The binder in this study covers a mostly helical, oily stretch on a GtrA family protein from an Armatimonadota bacterium. Aliphatic and aromatic side chains make up much of this surface, with polar and positively charged groups scattered among them. The binder is a 92-residue minibinder with two helices. All the structures and outcomes here are computed, with each effect judged by comparing predicted interfaces, and none is measured.

Target sequence: MTLAIRQFVKFAIVGAMSTAIDWTTHYLLYGVLGHLWNASIQSFVLSIAPGLENPRFDAAFTVFKAVSFCLATLNGFYFNRRWTFRIRGKEDAGKQLGRFFLVTGTGMLINVFVASQVHAGPGASTMNYLFSLACGTAAGMFWNFFGHKYWSFNTRAKERALD

Starting binder sequence: SEEIIKSIITILQKLADLKKKIEAFQAKVDADRAEHAAVAAAGQESPASQAKQAAQAKQQIKDATPLLDMGTDILKDMVKLEVMIVEVLDDL

Structure prediction before any mutation:
């Protein structure tokens, strides 16, 4: 119980720093390069996925969000592995990275899904908006924490060391 | 102890430095956008040639390079700050 609470607090701190990196990276890429390359990125993405054609679809925003997500996820992987969960050595590091991306990506989908179900739609009050974001964030955070604790960073070497 | 207090003070100083870098970056991005919007508006009063449009696009790319350098430096500083925070909290 106490160990899990300490790990959750460390996980939340790393998550906050990763979010800051995600936000800054996206602002940098989209704010500087988005206006330069919007039409080129739009044409390329629609040449691959024409079903996304929509007046409101901004391919540059989405592509740069994918990049910022990857960088933030790498930051989170490093610090959670080393600091939150205290995994030493490089054994299974590639496997753990893949699992980390899958759990984190799933957590993002859970966040969006839960927030969307709570949100009342266009014209919703500010309180409903904030509540929807909080619910999505909480659901995604619980998924991410337990997924990382029990799957992403669960290694055979760690289990055998405890035996 | 005095070592932990010094480390916290260093972290706060680096946070202040990072805030200043972010503010300088935001101001430069805003100025760049305002400059290129004004140039585009001025160019629309005559029949635009492909050469004028190409020159404007080339200048925008050239102006973006220092902004990318500033942003990269900010991201490096953020990661360095995260290391410092983790080390201080790990001692607690």
């Amino acid at each position: 119980m106490t160990l899990a609470i300490r790990q959750f607090v460390k996980f939340a701190i790393v998550g906050a720093m990763s979010t800051a990196i995600d936000w800054t990276t996206h602002y940098l890429l989209y704010g500087v390069l988005g206006h330069l390359w919007n039409a080129s990125i739009q044409s390329f993405v629609l040449s691959i996925a024409p079903g996304l054609e929509n007046p409101r679809f901004d391919a540059a925003f989405t592509v740069f969000k994918a990049v910022s997500f990857c960088l933030a996820t790498l930051n989170g992987f490093y610090f959670n592995r080393r600091w939150t969960f205290r995994i030493r050595g490089k054994e299974d590091a590639g496997k753990q990275l893949g699992r980390f991306f899958l759990v984190t990506g799933t957590g993002m989908l859970i966040n969006v899904f839960v927030a969307s179900q709570v949100h009342a739609g266009p014209g919703a009050s500010t309180m409903n908006y904030l509540f929807s974001l909080a619910c999505g964030t909480a659901a995604g955070m619980f998924w991410n924490f337990f997924g990382h604790k029990y799957w992403s960073f669960n290694t055979r070497a760690k289990e055998r060391a405890l035996d | 102890s005095e070592e932990i207090i010094k480390s916290i003070i260093t972290i706060l100083q680096k946070l202040a430095d990072l805030k200043k870098k972010i503010e300088a970056f935001q101001a430069k991005v805003d100025a760049d956008r305002a400059e290129h919007a004004a140039v585009a508006a001025a160019g629309q009063e005559s029949p635009a040639s492909q050469a004028k449009q190409a020159a404007q696009a080339k200048q925008q790319i050239k102006d973006a390079t220092p902004l990318l350098d500033m942003g990269t430096d900010i991201l490096k500083d953020m990661v360095k700050l995260e290391v410092m925070i983790v080390e201080v909290l790990d001692d607690l």

At the start, the binder's second helix makes most of the contacts, running from the target's Leu36 past Thr24 and Met17 to Trp83. The first helix contributes Phe25, which rests on the target's Tyr27 and Leu28. Each trial makes one swap in the binder and is compared with the best design so far.

Problem: What does Gln26Arg do in the binder's first helix?

Solution: The design ranks about the same, and the swap is dropped. Glutamine only grazes the target's Tyr27, and so does arginine. The added length and positive charge find no new partner.

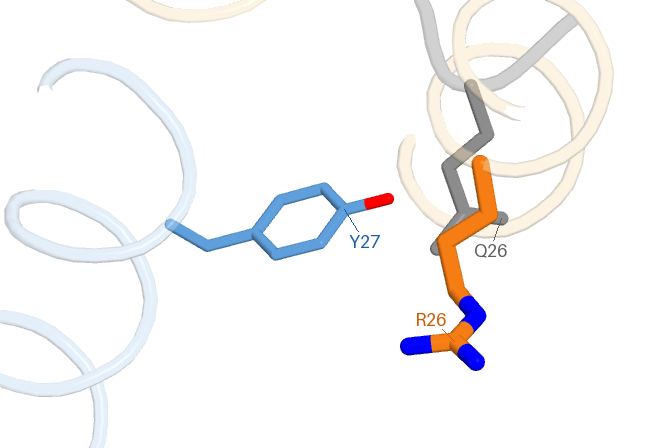
Gln26Arg beside the target's Tyr27, with the old side chain in gray, the new one in orange and target residues in blue. Dashes in these pictures mark polar contacts in a single prediction; only those that persist from model to model count as bonds in the text.

Problem: What happens when Glu82Gln removes a charge from the second helix?

Solution: The ranking holds steady, so glutamate stays. Both side chains lie against the target's Met17 and Phe79 and form a hydrogen bond with its Asn75. An amide of the same length can do this as well as a carboxylate, which suggests the charge is dispensable.

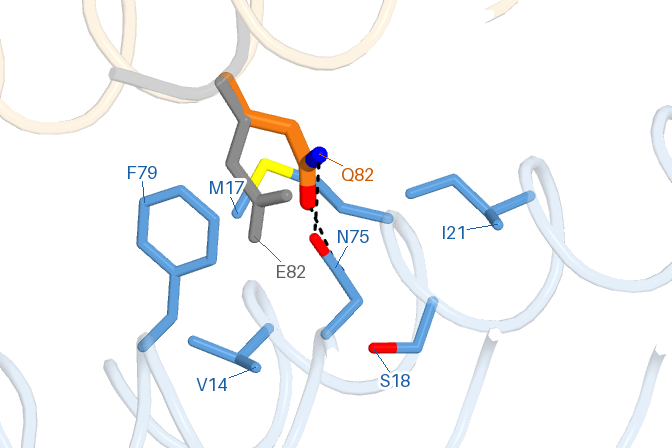
Glu82Gln among the target's Val14, Met17, Ser18, Ile21, Asn75 and Phe79.

Problem: How does the design respond to Leu89Ala, near the end of the second helix?

Solution: It is about as likely to bind, by the model, and leucine is retained. Even the small alanine touches the target's Trp83, while the binder's Asp90 picks up a salt bridge to the target's Lys10. Leucine's bulk seems optional here.

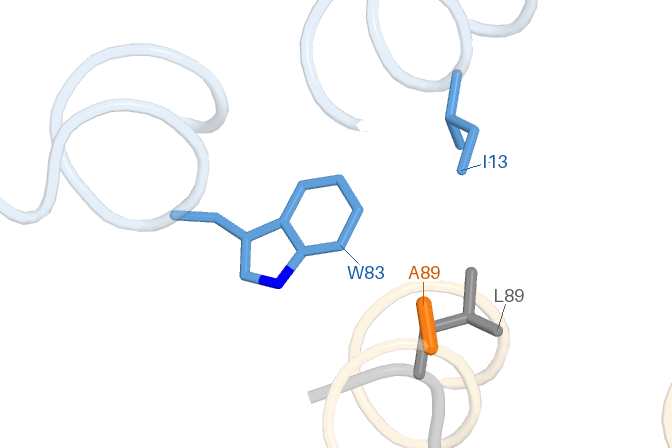
Leu89Ala with the target's Ile13 and Trp83.

Problem: What comes of shortening a second-helix side chain with Ile61Val?

Solution: This version ranks higher and becomes the best design so far. Valine keeps isoleucine's branched, oily character with one carbon fewer. Both only brush the target's Leu36, so the contacts leave the gain unexplained.

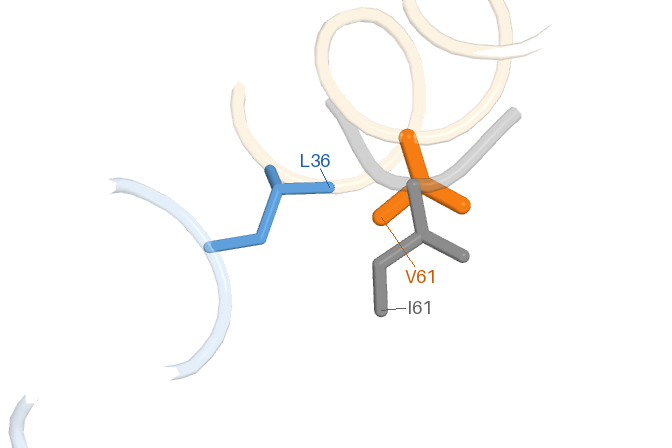
Ile61Val next to the target's Leu36.

Problem: What is the effect of adding a negative charge to the second helix with Gln59Glu?

Solution: The design is less likely to bind, by the model, and the swap is discarded. Neither residue has a lasting contact with the target, but the fit shifts elsewhere. The binder's Leu75, Ile85 and Leu89 gain contacts with the target's Leu28, Met17 and Ile13, respectively. Meanwhile, the binder's Leu68 leaves the target's Leu28, and its Asp90 loses a backbone hydrogen bond to the target's Arg86. The cost appears to be indirect.

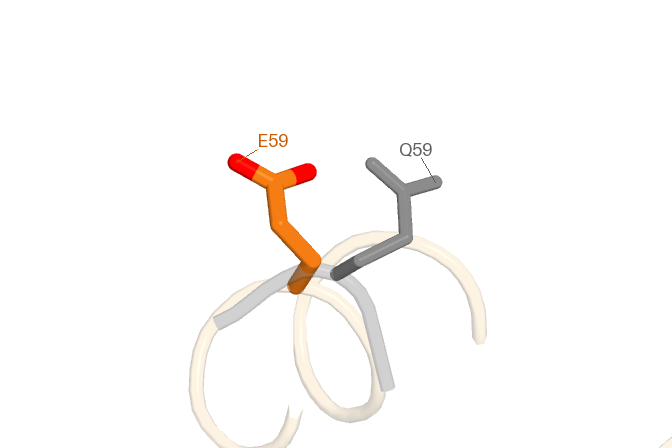
Gln59Glu, with the old binder laid onto the new pose and no target residue close enough to draw.

Problem: Does Lys19Ser, in the first helix, make a difference?

Solution: The ranking hardly moves, and lysine stays. Neither the long, charged side chain nor the small, polar one is in steady contact with the target in this pose, so there is little to gain or lose.

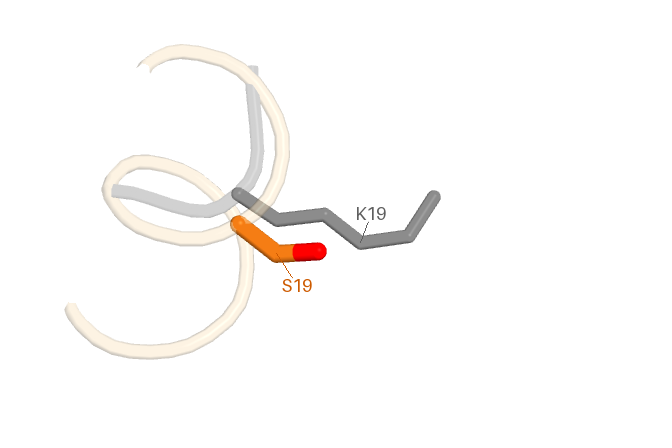
Lys19Ser, with no target residue close enough to draw.

Problem: What follows when Phe25Trp enlarges an aromatic ring on the first helix?

Solution: The design is more likely to bind, by the model, and tryptophan is carried forward alongside Val61. Old and new rings both rest on the target's Tyr27 and Leu28. With the partners unchanged, a plausible reading is that tryptophan's broader face covers this hydrophobic patch more fully.

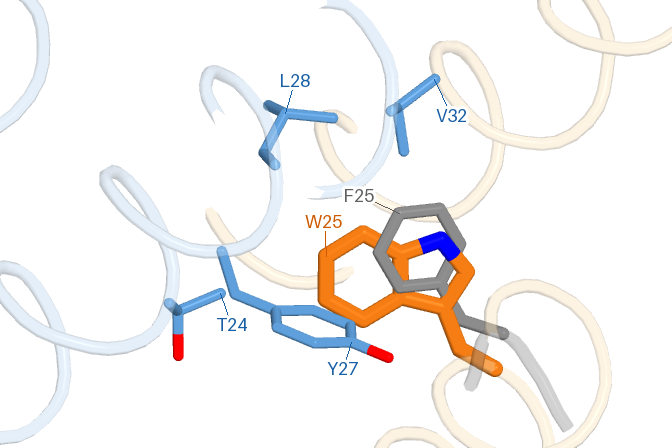
Phe25Trp with the target's Thr24, Tyr27, Leu28 and Val32.

Problem: How does Lys19Ser fare with Trp25 in place?

Solution: Once again the design ranks about level, and the swap is left out. The binder's position 19 still has no regular partner on the target, whether it holds lysine or serine.

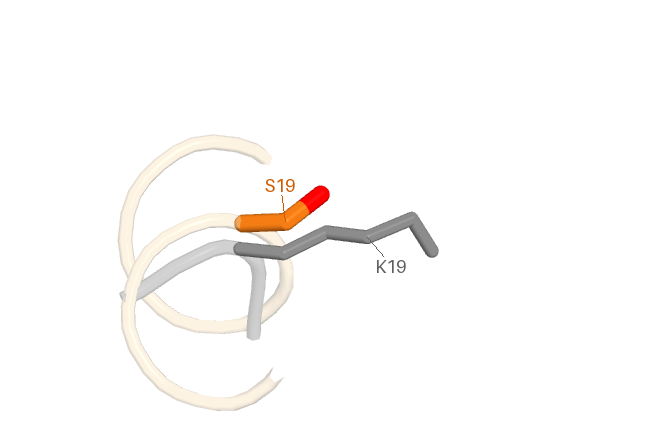
Lys19Ser in the Trp25 design, with no target residue near enough to show.

Problem: What does Gln60Arg bring to the second helix?

Solution: The model sees no real change in the likelihood of binding, so glutamine remains. It sits against the target's Leu36, which arginine merely skims. Leucine offers nothing for a charge to pair with, and loosening this contact seems to cost little.

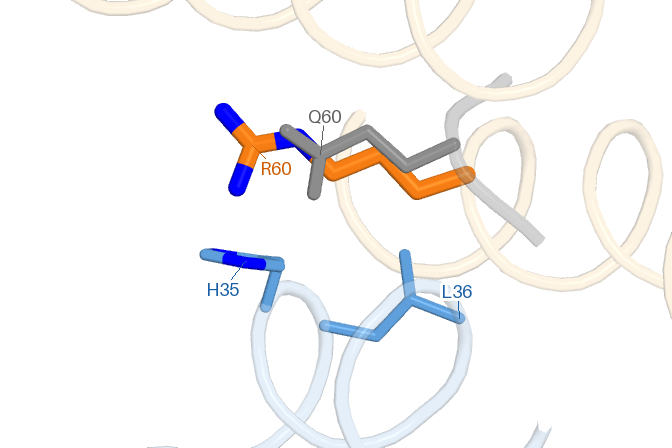
Gln60Arg near the target's His35 and Leu36.

Problem: What happens when Leu67Met trades one oily second-helix side chain for another?

Solution: The design ranks lower, and leucine keeps its place. Both residues contact the target's Val32, and the binder's Arg33 even gains a contact with the target's Gly31. The contacts alone do not account for the drop, though branched leucine may fit against valine more snugly than flexible methionine does.

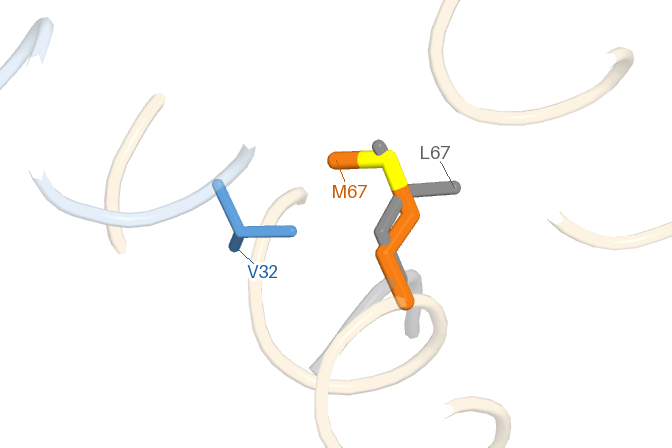
Leu67Met against the target's Val32.

Problem: How does Glu82Asp, with the same charge on a shorter side chain, compare?

Solution: By the model, it is less likely to bind, and it is set aside. Aspartate still touches the target's Met17 and Phe79, but the hydrogen bond to Asn75 is gone. Since glutamine keeps both that bond and the ranking, reach probably matters more than charge at this position.

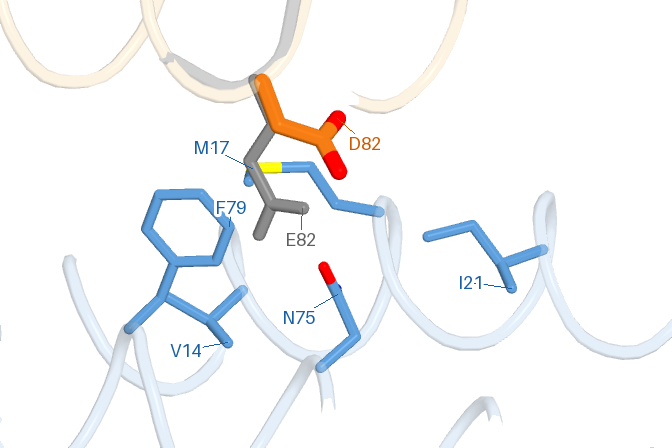
Glu82Asp among the target's Val14, Met17, Ile21, Asn75 and Phe79.

Problem: What does Leu68Met do in the middle of the second helix?

Solution: The two versions rank about equally, and leucine is kept. Methionine nestles against the same target residues, Leu28, Val32 and Leu33. This hydrophobic cluster apparently accepts either shape, although the same swap one position earlier ranks lower.

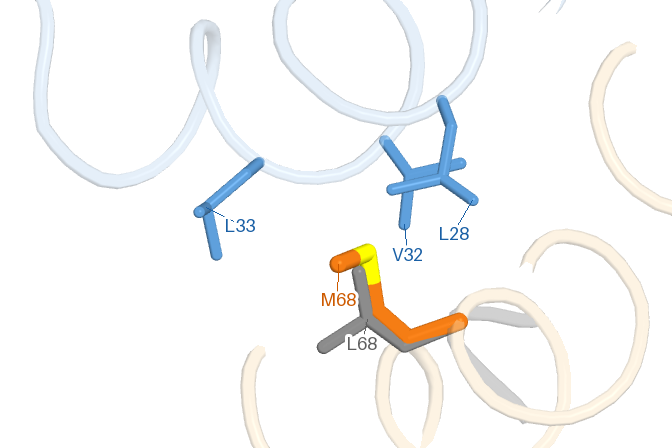
Leu68Met with the target's Leu28, Val32 and Leu33.

Problem: What is the result of Asp90Asn, in the binder's tail?

Solution: The ranking is essentially unchanged, so aspartate stays. Its salt bridge to the target's Arg86 gives way to a backbone hydrogen bond with that residue, and the binder's Val29 gains a contact with the target's Gly31. The charge pair looks replaceable, perhaps because an exposed salt bridge competes with water.

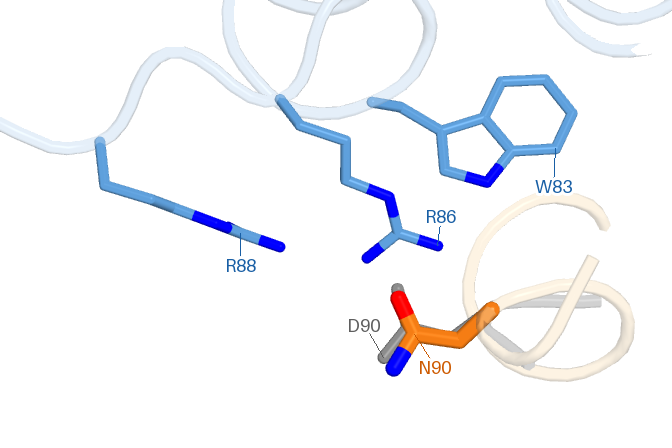
Asp90Asn near the target's Trp83, Arg86 and Arg88.

Problem: What happens when Ala16Pro puts a proline in the first helix?

Solution: The design ranks far higher and takes over as the best design so far. Neither alanine nor proline has a steady contact with the target, yet the helix now meets it differently. The binder's Lys19 settles on the target's Tyr27, and its Ile22 on Tyr27 and Val32. The binder's Trp25 leaves Tyr27 and Leu28, and its Gln26 also moves off Tyr27.

Proline lacks the backbone hydrogen that helps hold a helix together, and it often introduces a bend. Such a change in shape may be what lets this face of the binder find a new seat.

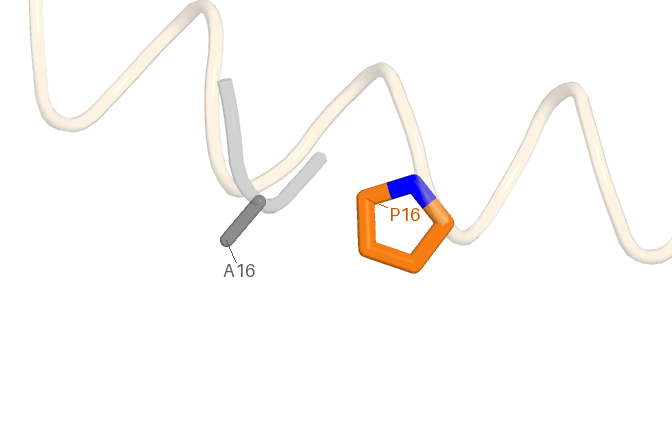
Ala16Pro, with the old binder laid onto the new pose and no target residue close enough to draw.

Problem: In this arrangement, what does Gln26Met do to the first helix?

Solution: The design is far less likely to bind, by the model, and glutamine stays. In the Pro16 design, Gln26 forms a hydrogen bond with the backbone of the target's Gly31 and leans on its His35. Methionine instead lies against the target's Tyr27, with a backbone hydrogen bond to it. The binder's Lys19 and Ile22 lose the contacts they had gained, and Trp25 returns to the target's Tyr27 and Leu28, also touching Thr24.

Methionine's side chain cannot donate a hydrogen bond, so glutamine's amide probably helps anchor the new pose. The earlier tolerance of arginine fits this reading, because position 26 was then hardly engaged.

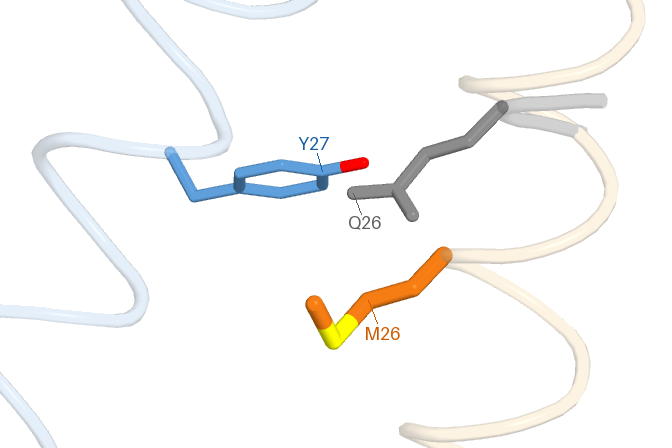
Gln26Met beside the target's Tyr27, with the old binder laid onto the new pose.

Problem: How does lengthening the tail's acidic side chain with Asp90Glu play out?

Solution: The design ranks much as before, and the swap is not adopted. Glutamate keeps the backbone hydrogen bond to the target's Arg86 but loses aspartate's salt bridge. As with asparagine, the bridge seems to count for little.

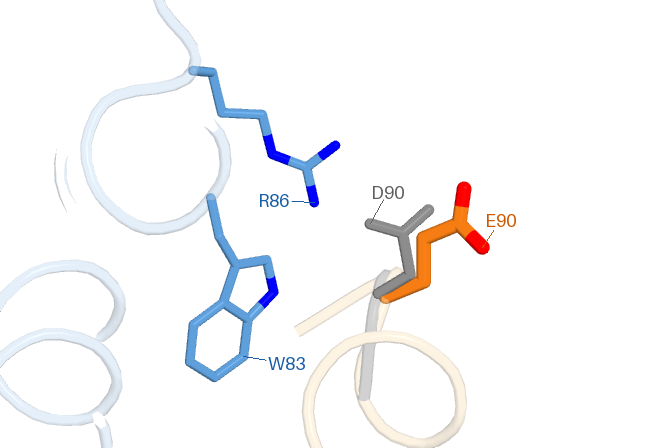
Asp90Glu with the target's Trp83 and Arg86.

Problem: What does Val79Lys change in the second helix?

Solution: The likelihood of binding is about the same, by the model, and valine remains. Valine sits just within reach of the target's Ile21 and Asn75, whereas lysine lies against its Phe79, plausibly using its long hydrocarbon stem. The binder's Leu89 also gains a contact with the target's Trp83, but these additions bring no clear benefit.

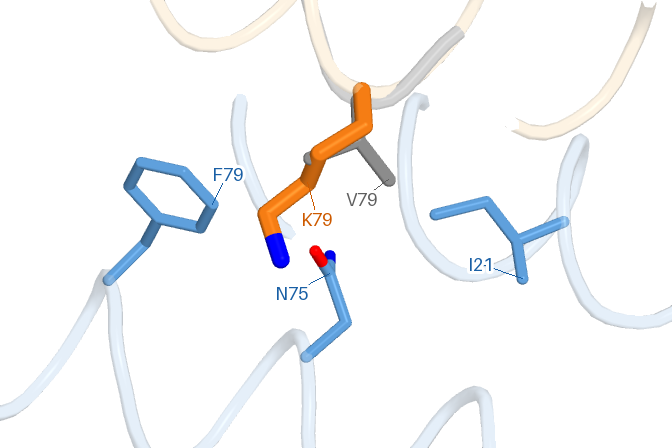
Val79Lys with the target's Ile21, Asn75 and Phe79.

The best design overall carries Ala16Pro/Phe25Trp/Ile61Val. It ranks far higher than the starting binder, and the model is confident in its interface.

Final binder sequence: SEEIIKSIITILQKLPDLKKKIEAWQAKVDADRAEHAAVAAAGQESPASQAKQAAQAKQQVKDATPLLDMGTDILKDMVKLEVMIVEVLDDL

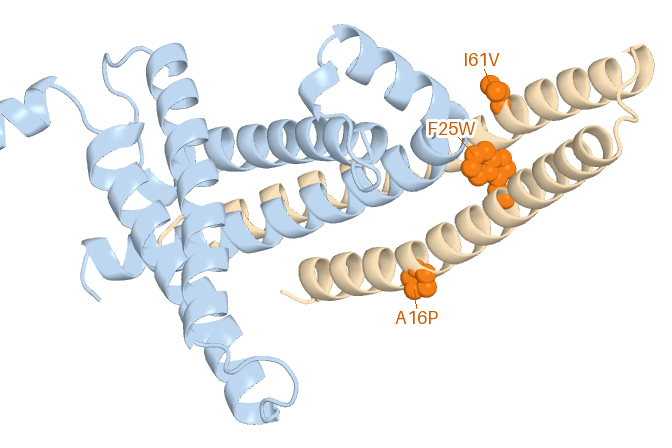
The whole final complex, with the target in pale blue, the binder in pale orange and the side chains that differ from the start as orange spheres.

For this target, the predictions favor a long hydrophobic strip on the binder's second helix. Val61, Leu67 and Leu68 cover the target from Leu28 to Leu36. Leu75, Met78 and Leu81 follow it from Met17 to Thr25, while Val83 and Val86 meet the aromatic patch of Phe79 and Trp83. Several of these positions were never varied, so their role is inferred from contacts alone. Within the strip, binder position 82 does best with a polar side chain long enough to reach the target's Asn75, either glutamate or glutamine.

On the first helix, the predictions favor Pro16 and the pose that comes with it. There, the binder's Lys19 and Ile22 rest on the target's Tyr27, and the large ring of Trp25 covers the target's Val32, His35 and Leu36. The binder's Gln26, Asp30 and Arg33 add hydrogen bonds to the target's Gly31 backbone, His35, and the His35 and Leu36 backbone, respectively.

The model is relaxed about the side chains tried at binder positions 60, 68, 79, 89 and 90. The choices it disfavors are glutamate at 59, methionine at 67, a short aspartate at 82 and, above all, methionine in place of the hydrogen-bonding Gln26 once Pro16 is present.